Scientist: The target is a PIN domain-containing protein from Pseudomonadota.

Target sequence: MTRLVLLDANLLIGALDGEEGNAAHAASLSTFEALVADPDVKIAISPLIRYEVLRGMDEADVEAVNAVLNDMKEFEVRGQEAIRAAEVFRKALQTNVNLDKRKFDVFHCVCAEINDLEILSKDGDIAKIQELMKA

Starting minibinder: MKVVRKMEELAKEHEPSKRIYRIFKRLSKRVVKLIEKAKDEESREFYEDILQSFYEELKKAETTEDFGETVLRSFMKYEKEINIFQKAKQ

Co-folded model of the target and the binder:
């Protein structure tokens, strides 16, 4: 059974920038390689993830990186995602959870919820957002 | 080996970004090391075929952008193929 896994932009960026001596990039590279190698995994993106990856690329690399992203399954971000994301943000305000610096994470969680995608990150912010979404 | 030198010449001719060149070197070195450490002829031939395919794809690049795209796609493609092969050999 194929697992649709939503790409964490930092994993791809880390894999592309993987240099010896940078432990964070080495961990990102290892994690990304495991996703790529898994025959049961199909990598998914959204336009916001595409933005997150490309905004940090040198002009010389944009076309090549964009071509790789085009090989992944892209799920759209439309009005329903915005409505749900706004609801999640209001719930965070009501419970004193600060998401001001996590705007894209909210949309990533919403994209995953609506499209039945997995997010493999164990980032505490992702888990916190997903907990809010259950309420 | 002769294929690796030809691949290096292609890379230098295209003058790719530092990022693209680093990925190219990492992938090339990984495959070469797998060839050198192969314990049977089937494995050595598999890894040699990967290296040759990588070279043939790089030869098709007409622009620096094509070269970069090929390098990135090869990283994704061959990492998957190598893993599948190695799991089948265990």
């Amino acid at each position: 059974m194929t697992r649709l896994v939503l790409l964490d932009a930092n994993l791809l960026i880390g894999a592309l920038d993987g240099e010896e001596g940078n432990a964070a990039h080495a961990a990102s590279l290892s994690t990304f390689e495991a996703l790529v190698a898994d025959p049961d995994v199909k990598i998914a993106i959204s336009p916001l993830i595409r933005y997150e990856v490309l905004r940090g690329m040198d002009e010389a690399d944009v076309e090549a990186v964009n071509a790789v992203l085009n090989d992944m399954k892209e799920f759209e971000v439309r009005g329903q995602e915005a409505i749900r994301a706004a609801e999640v943000f209001r719930k965070a305000l009501q419970t004193n959870v600060n998401l001001d610096k996590r705007k894209f994470d909210v949309f990533h969680c919403v994209c995953a919820e609506i499209n039945d995608l997995e997010i493999l990150s164990k980032d505490g912010d992702i888990a916190k957002i997903q907990e809010l979404m259950k309420a | 080996m002769k294929v690796v030198r030809k691949m290096e010449e292609l890379a230098k001719e295209h003058e790719p970004s530092k990022r693209i060149y680093r990925i190219f070197k990492r992938l090339s070195k990984r495959v070469v090391k797998l060839i050198e450490k192969a314990k049977d002829e089937e494995s050595r031939e598999f890894y040699e075929d990967i290296l040759q395919s990588f070279y043939e794809e790089l030869k098709k690049a007409e622009t620096t952008e094509d070269f970069g795209e090929t390098v990135l796609r090869s990283f994704m493609k061959y990492e998957k193929e190598i893993n599948i092969f190695q799991k089948a050999k265990q």

Colleague: All structures and outcomes here are computed, not measured in an experiment.

Scientist: The first round puts leucine in place of Glu79, which sits in the binder's fourth helix against the target's Glu33. Would that make the binder better?

Colleague: Probably, yes, and this variant becomes the template for further edits. Leu79 touches target Glu33 and Val36, likely helping by replacing repulsion between two acids with nonpolar contact. Elsewhere, binder Arg30 gains a salt bridge to Glu33, while binder Arg26 loses a hydrogen bond to target Ala15.

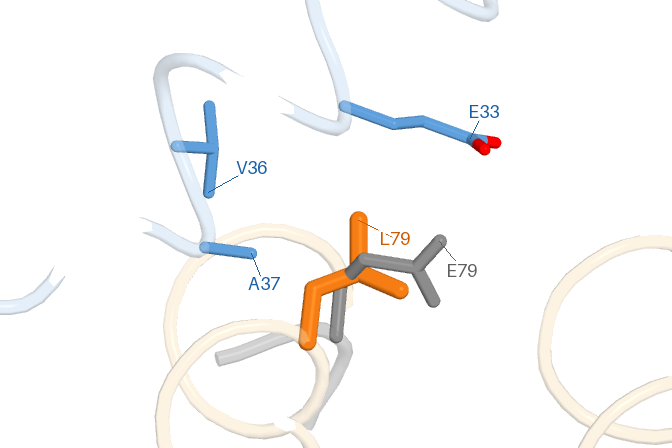
Leucine (orange) in place of Glu79 (gray), with target Glu33, Val36 and Ala37 (blue). Here and below, any dashes link polar atoms that lie close in one sampled model; some don't hold up in repeat predictions, and the text doesn't count them.

Scientist: Next is leucine in place of Arg30, the second-helix residue making that bridge. Should we consider it a downgrade?

Colleague: No, it is predicted to be a lateral move, so the template stays. Leu30 makes no lasting contact, but binder Arg26 gives up its bond to target Gly18 and pairs with Glu33, which may compensate.

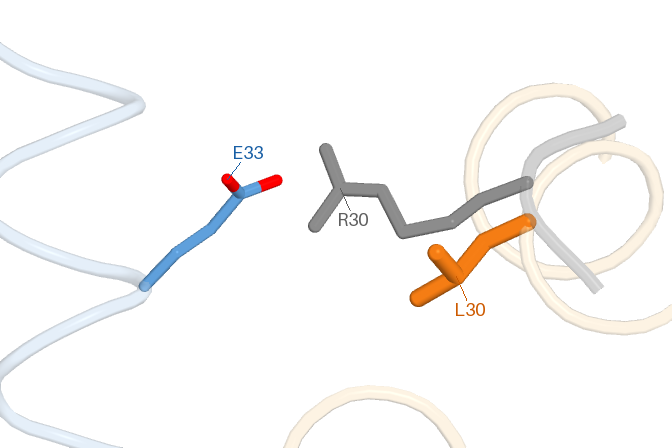
Leucine in place of Arg30, with target Glu33.

Scientist: Binder Phe75, in the fourth helix, also rests against Glu33. What does tyrosine in its place do to affinity?

Colleague: It raises predicted affinity greatly, and Tyr75 joins the template. The ring keeps its contact and adds a hydrogen bond to target Glu33, so the new hydroxyl is the likely cause. Binder Arg26 and Asn83 also gain bonds to the target backbone at Ala15 and Ala37, respectively.

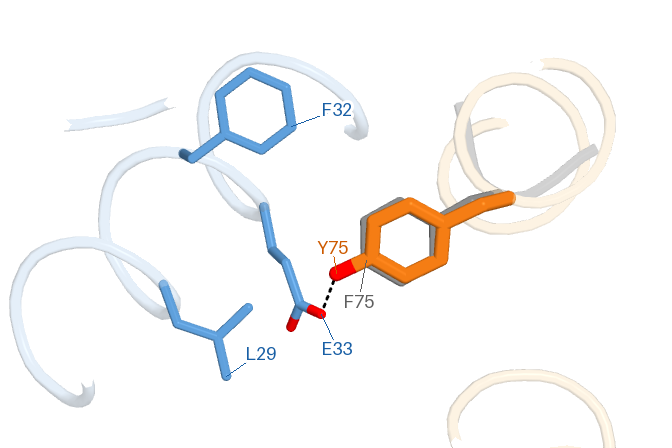
Tyrosine in place of Phe75, with target Leu29, Phe32 and Glu33.

Scientist: Now the fourth helix takes leucine in place of Gly68, tryptophan in place of Arg73 and lysine in place of Leu79. On the target, Gly68 grazes Ala64, Arg73 bonds to Ala67's backbone and pairs with Asp71, and Leu79 touches Glu33 and Val36. Is binding diminished?

Colleague: Yes, predicted binding is sharply diminished, and the template stands. Leu68 only brushes the target, Trp73 meets Asp71 without a salt bridge, and Lys79 pairs with Glu33 but leaves Val36. The new charge pair apparently cannot offset the losses, though no single edit can be blamed.

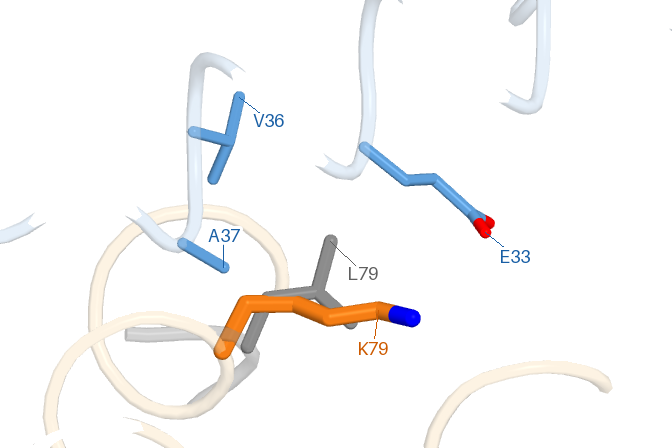
Lysine in place of Leu79, with target Glu33, Val36 and Ala37.

Scientist: Take methionine in place of Leu72, lysine in place of Arg73 and tryptophan in place of Tyr75. Leu72 lies on target Ala64, Val65 and Val68, while the other two hold Asp71 and Glu33. Would the binder grip more firmly?

Colleague: No, about as firmly in the predictions, so none is kept. Met72 preserves its position's contacts, and Trp75 still bonds to Glu33 while reaching target Leu16, Leu29 and Phe32. Lys73 loses Asp71, but binder Lys80 takes over that bridge. Gains and losses seem to cancel.

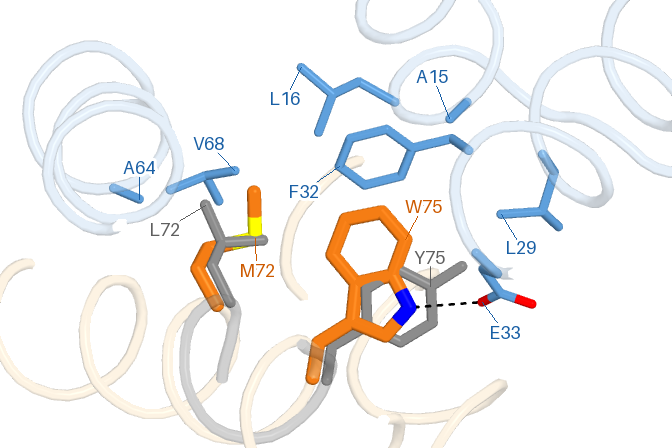
Tryptophan in place of Tyr75 and methionine in place of Leu72, with target Leu16, Leu29, Phe32, Glu33, Ala64 and Val68.

Scientist: Consider lysine in place of Arg22, phenylalanine in place of Glu65 and methionine in place of Arg73. Second-helix Arg22 bonds to target Leu16 and pairs with Glu19, fourth-helix Glu65 abuts target Glu63, and Arg73 holds Asp71. Tell me whether affinity is gained or lost.

Colleague: The variant loses predicted affinity and is set aside. Lys22 bonds to the backbone of target Asp17, Phe65 rests on Glu63, and Met73 touches target Val68 and Asp71. The salt bridges to Glu19 and Asp71 are gone, and either loss might contribute.

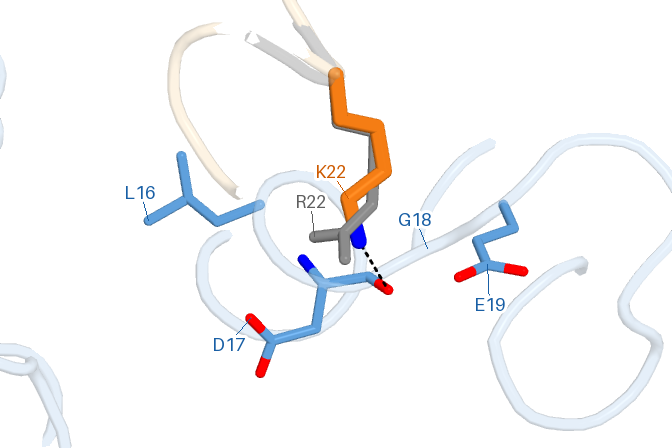
Lysine in place of Arg22, with target Leu16, Asp17, Gly18 and Glu19.

Scientist: Fourth-helix Lys80 leans on target Ala37 and Pro39. Would phenylalanine in its place improve the binder?

Colleague: Probably not; it looks unchanged, and Lys80 stays. Phe80 touches the same residues, suggesting that a ring offers nothing beyond lysine's carbon chain here.

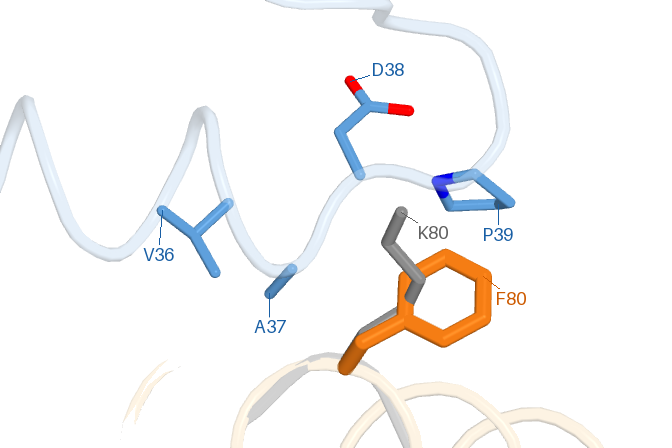
Phenylalanine in place of Lys80, with target Val36, Ala37, Asp38 and Pro39.

Scientist: Next come aspartate in place of Leu72, methionine in place of Arg73 and arginine in place of Lys80. The old residues meet the target around Val68, Asp71 and Pro39, respectively. Is this a downgrade from the template?

Colleague: Yes, a large predicted downgrade, so it is dropped. Asp72 retains only Val68, Met73 cannot form a salt bridge, and Arg80 bonds to the backbone of target Val36. Binder Arg19 also loses its bridges to target Asp17 and Asp58. Putting aspartate's charge on a nonpolar patch is plausibly costly, though that edit is not isolated.

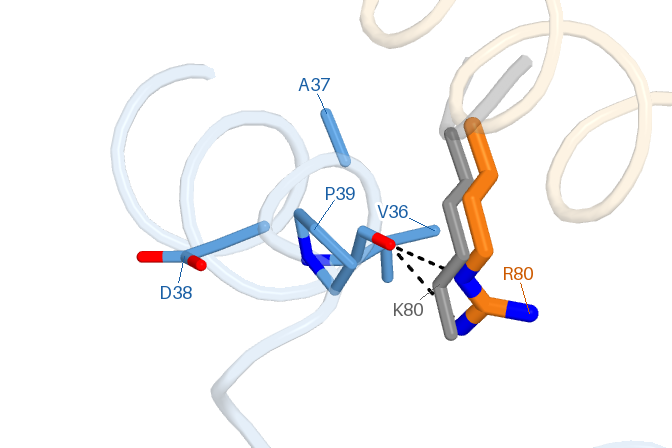
Arginine in place of Lys80, with target Val36, Ala37, Asp38 and Pro39.

Scientist: Fourth-helix Glu81 has no stable contact with the target. What does alanine in its place do to affinity?

Colleague: Nothing meaningful; computed affinity holds steady, as does the template. Ala81 makes no lasting contact either, which probably explains it.

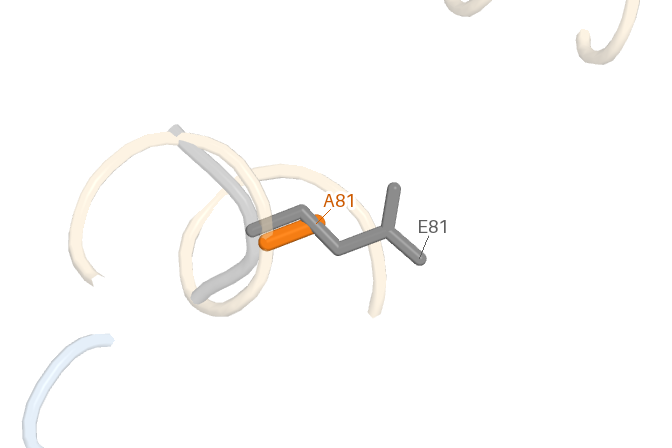
Alanine in place of Glu81, with no target residue close enough to draw.

Scientist: In the same helix, Met76 nestles against target Phe32, Val36 and Val68. Is binding diminished with leucine in its place?

Colleague: No, it is predicted to be undiminished, though Met76 stays. Leu76 loses Val68 but keeps Phe32 and Val36, apparently enough nonpolar contact for this position.

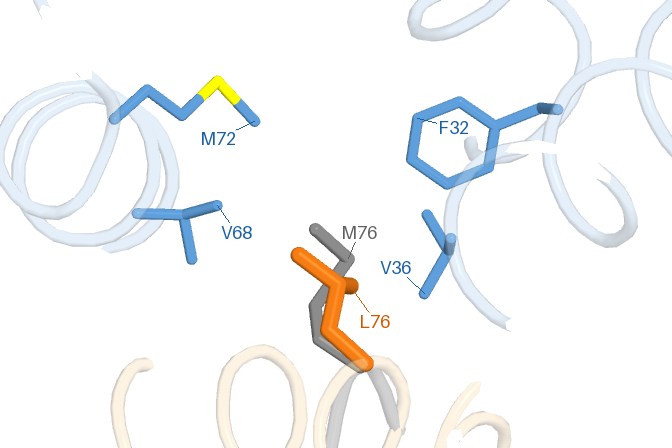
Leucine in place of Met76, with target Phe32, Val36, Val68 and Met72.

Scientist: Suppose we have tyrosine in place of Lys18, valine in place of Arg19 and lysine in place of Tyr75. In the second helix, Lys18 has no regular target partner, while Arg19 pairs with target Asp17, Asp58 and Asp61. Tyr75 bonds to Glu33. Would the binder hold on more firmly?

Colleague: No, far less firmly by prediction, and the template is retained. The variant cannot be placed reliably on the target, so its contacts are unknown. Removing both Arg19's charge and Tyr75's ring is a plausible cause.

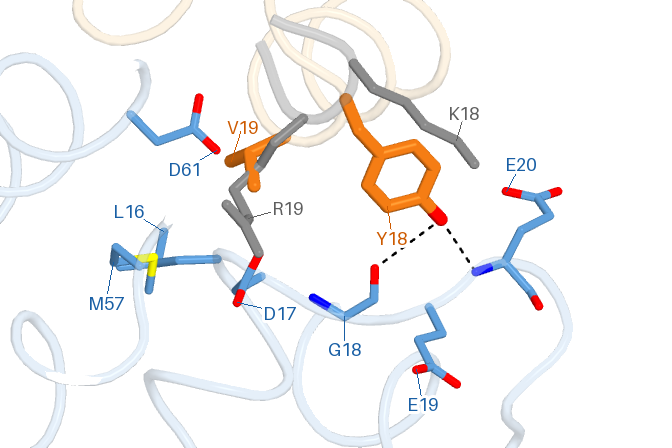
Valine in place of Arg19 and tyrosine in place of Lys18, with target residues including Leu16, Asp17, Met57 and Asp61.

Scientist: Now take glutamate in place of Arg26, lysine in place of Leu79 and tryptophan in place of Ile84. Second-helix Arg26 bonds to the target backbone at Ala15 and Gly18, Leu79 touches target Glu33 and Val36, and fourth-helix Ile84 meets target Pro39. Does this variant gain or lose affinity?

Colleague: It loses a great deal of predicted affinity and is not kept. Again, no trustworthy bound arrangement emerges. Glutamate cannot donate hydrogen bonds to backbone carbonyls and may be repelled by the acidic target, but the other edits could share the blame.

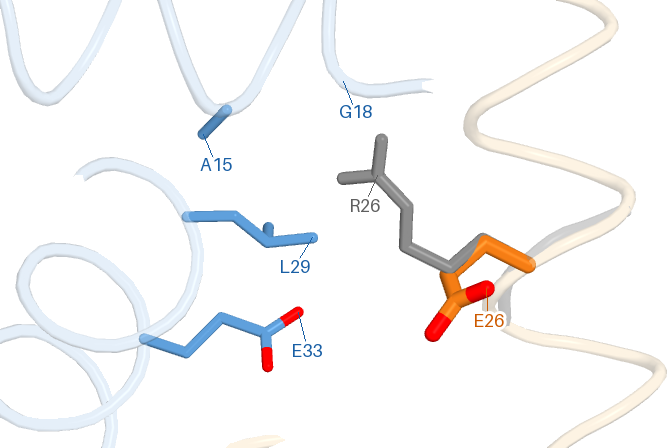
Glutamate in place of Arg26, overlaid on the template's pose, with target Ala15, Gly18, Leu29 and Glu33.

Scientist: Binder Arg22 contacts target Leu16, Asp17 and Glu19. Would lysine in its place, on its own, make the binder better?

Colleague: Probably not; it looks unchanged, so Arg22 remains. Lys22 bonds to the backbone of Asp17 instead of Leu16 and touches Glu19 without a salt bridge. That bridge seems dispensable, which points toward Phe65 or Met73 in the earlier combination.

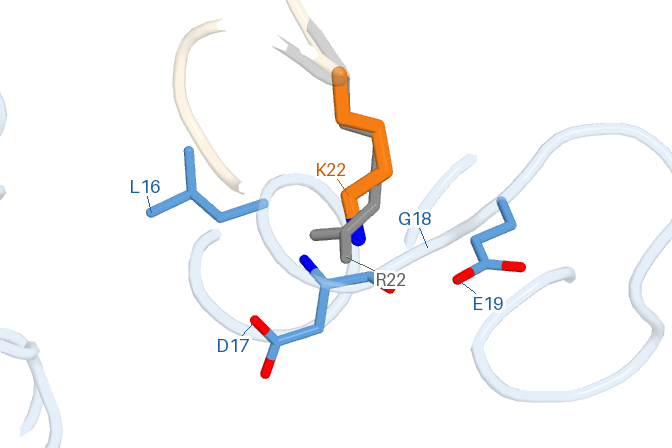
Lysine in place of Arg22, with target Leu16, Asp17, Gly18 and Glu19.

Scientist: This round has lysine in place of Glu13, valine in place of Glu65 and isoleucine in place of Glu69. First-helix Glu13 has no lasting target contact, while fourth-helix Glu65 and Glu69 touch target Glu63 and Ala67, respectively. Should it count as a downgrade?

Colleague: No, it is a predicted upgrade, and all three edits enter the template. Binder Val65 touches Glu63 without a like charge, Ile69 covers target Ala64 and Ala67, and Lys13 has no steady partner. Binder Arg73 loses its bond to Ala67. Better nonpolar contact or less negative charge could explain the gain.

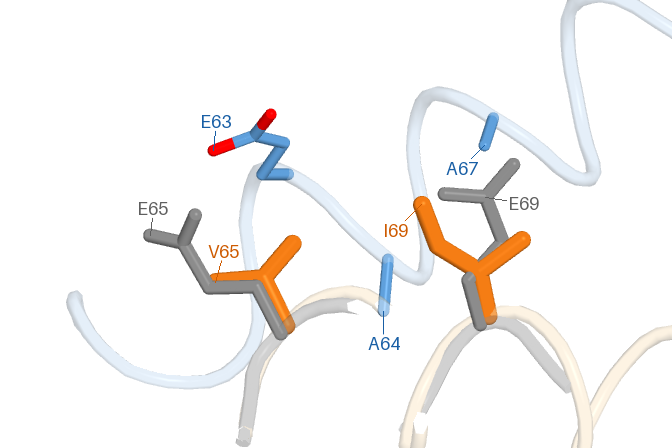
Isoleucine in place of Glu69 and valine in place of Glu65, with target Glu63, Ala64 and Ala67.

Scientist: Second-helix Ile35 lies outside the interface. What does valine in its place do to affinity?

Colleague: Nothing meaningful is predicted, and Ile35 stays. Val35 is also clear of the target. Binder Arg30 gains a bridge to target Glu20, without evident benefit.

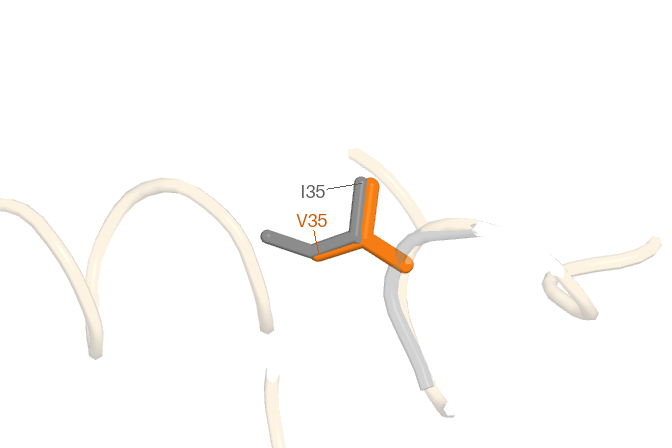
Valine in place of Ile35, with no target residue near enough to show.

Scientist: Next, the binder has leucine in place of Val65, phenylalanine in place of Ile69 and valine in place of Ile84. The first touches target Glu63, the second Ala64 and Ala67, and the third Pro39. Is binding diminished?

Colleague: Yes, modelled binding is diminished, so the template holds. Leu65 adds Ala64, Phe69 shifts from Ala64 to target Val68 while keeping Ala67, and Val84 keeps Pro39. The larger side chains may fit the target helix less well, but the contacts give no clear explanation.

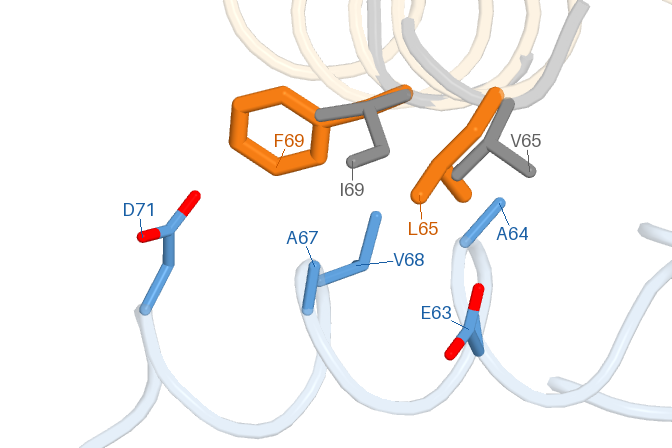
Phenylalanine in place of Ile69 and leucine in place of Val65, with target Glu63, Ala64, Ala67, Val68 and Asp71.

Scientist: With glutamate back in place of binder Val65, beside target Glu63, would the hold be firmer?

Colleague: No, it is expected to be about as firm, and valine stays. The like charges meet again at little apparent cost. The earlier gain therefore probably owes more to Ile69 or Lys13, of which only Ile69 contacts the target.

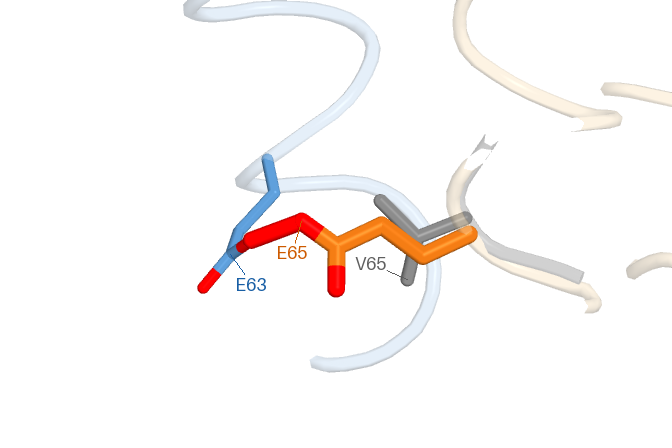
Glutamate in place of Val65, with target Glu63.

Scientist: Tell me whether tryptophan alone in place of Ile84, which rests on target Pro39, gains or loses affinity.

Colleague: Neither; predicted affinity is unchanged, and the edit is not kept. Trp84 has no stable contact, while binder Lys80 shifts from target Ala37 to Val36. This tolerance suggests that Glu26 or Lys79 drove the earlier large loss involving Trp84.

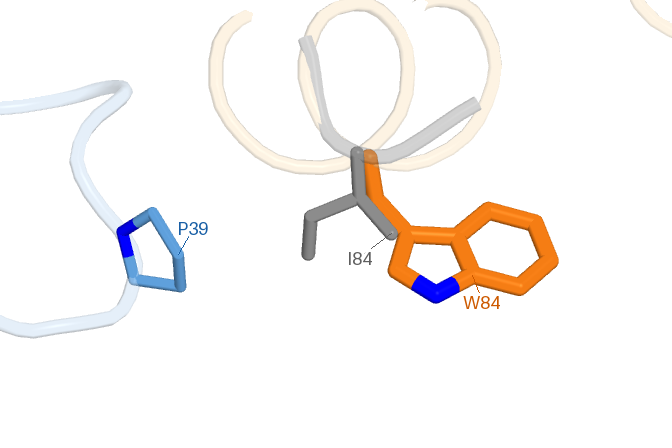
Tryptophan in place of Ile84, with target Pro39.

Scientist: Which design ranks best overall?

Colleague: The template carrying Lys13, Val65, Ile69, Tyr75 and Leu79, which is predicted to bind far better than the start and has a confidently modelled interface.

Its sequence: MKVVRKMEELAKKHEPSKRIYRIFKRLSKRVVKLIEKAKDEESREFYEDILQSFYEELKKAETTVDFGITVLRSYMKYLKEINIFQKAKQ

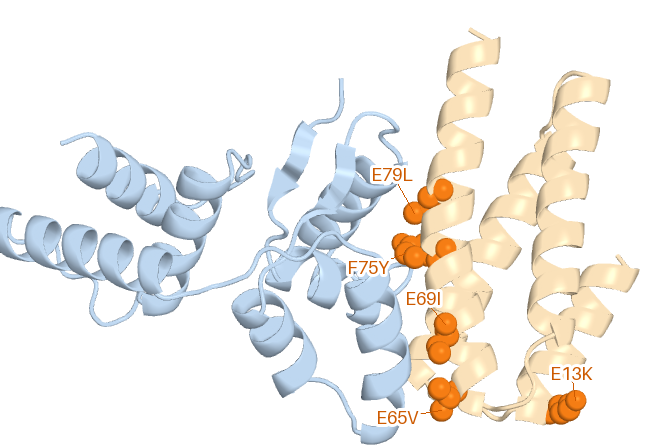
The whole final complex, with the target pale blue, the binder pale orange and side chains that differ from the start as orange spheres.

Scientist: So what does this target want from a binder?

Colleague: The predictions favor an aromatic hydrogen-bond donor at binder position 75 and a nonpolar residue such as leucine at 79, both beside target Glu33. Single edits support those two choices. They also favor nonpolar side chains along the same helix: isoleucine at 69, and leucine or methionine at 72 and 76, facing the target's alanines, valines and Phe32.

Around that core, combined edits suggest keeping binder Arg19 among the target's aspartates, binder Arg26 against its backbone, and a positive charge within reach of target Asp71. Binder positions 22, 30, 65, 80 and 84 each tolerate the single edit tried. The predictions disfavor glutamate at 79 and, less certainly because the edits come in groups, acids at 26 or 72, lysine at 75 or 79, and bulky rings at 65 or 69.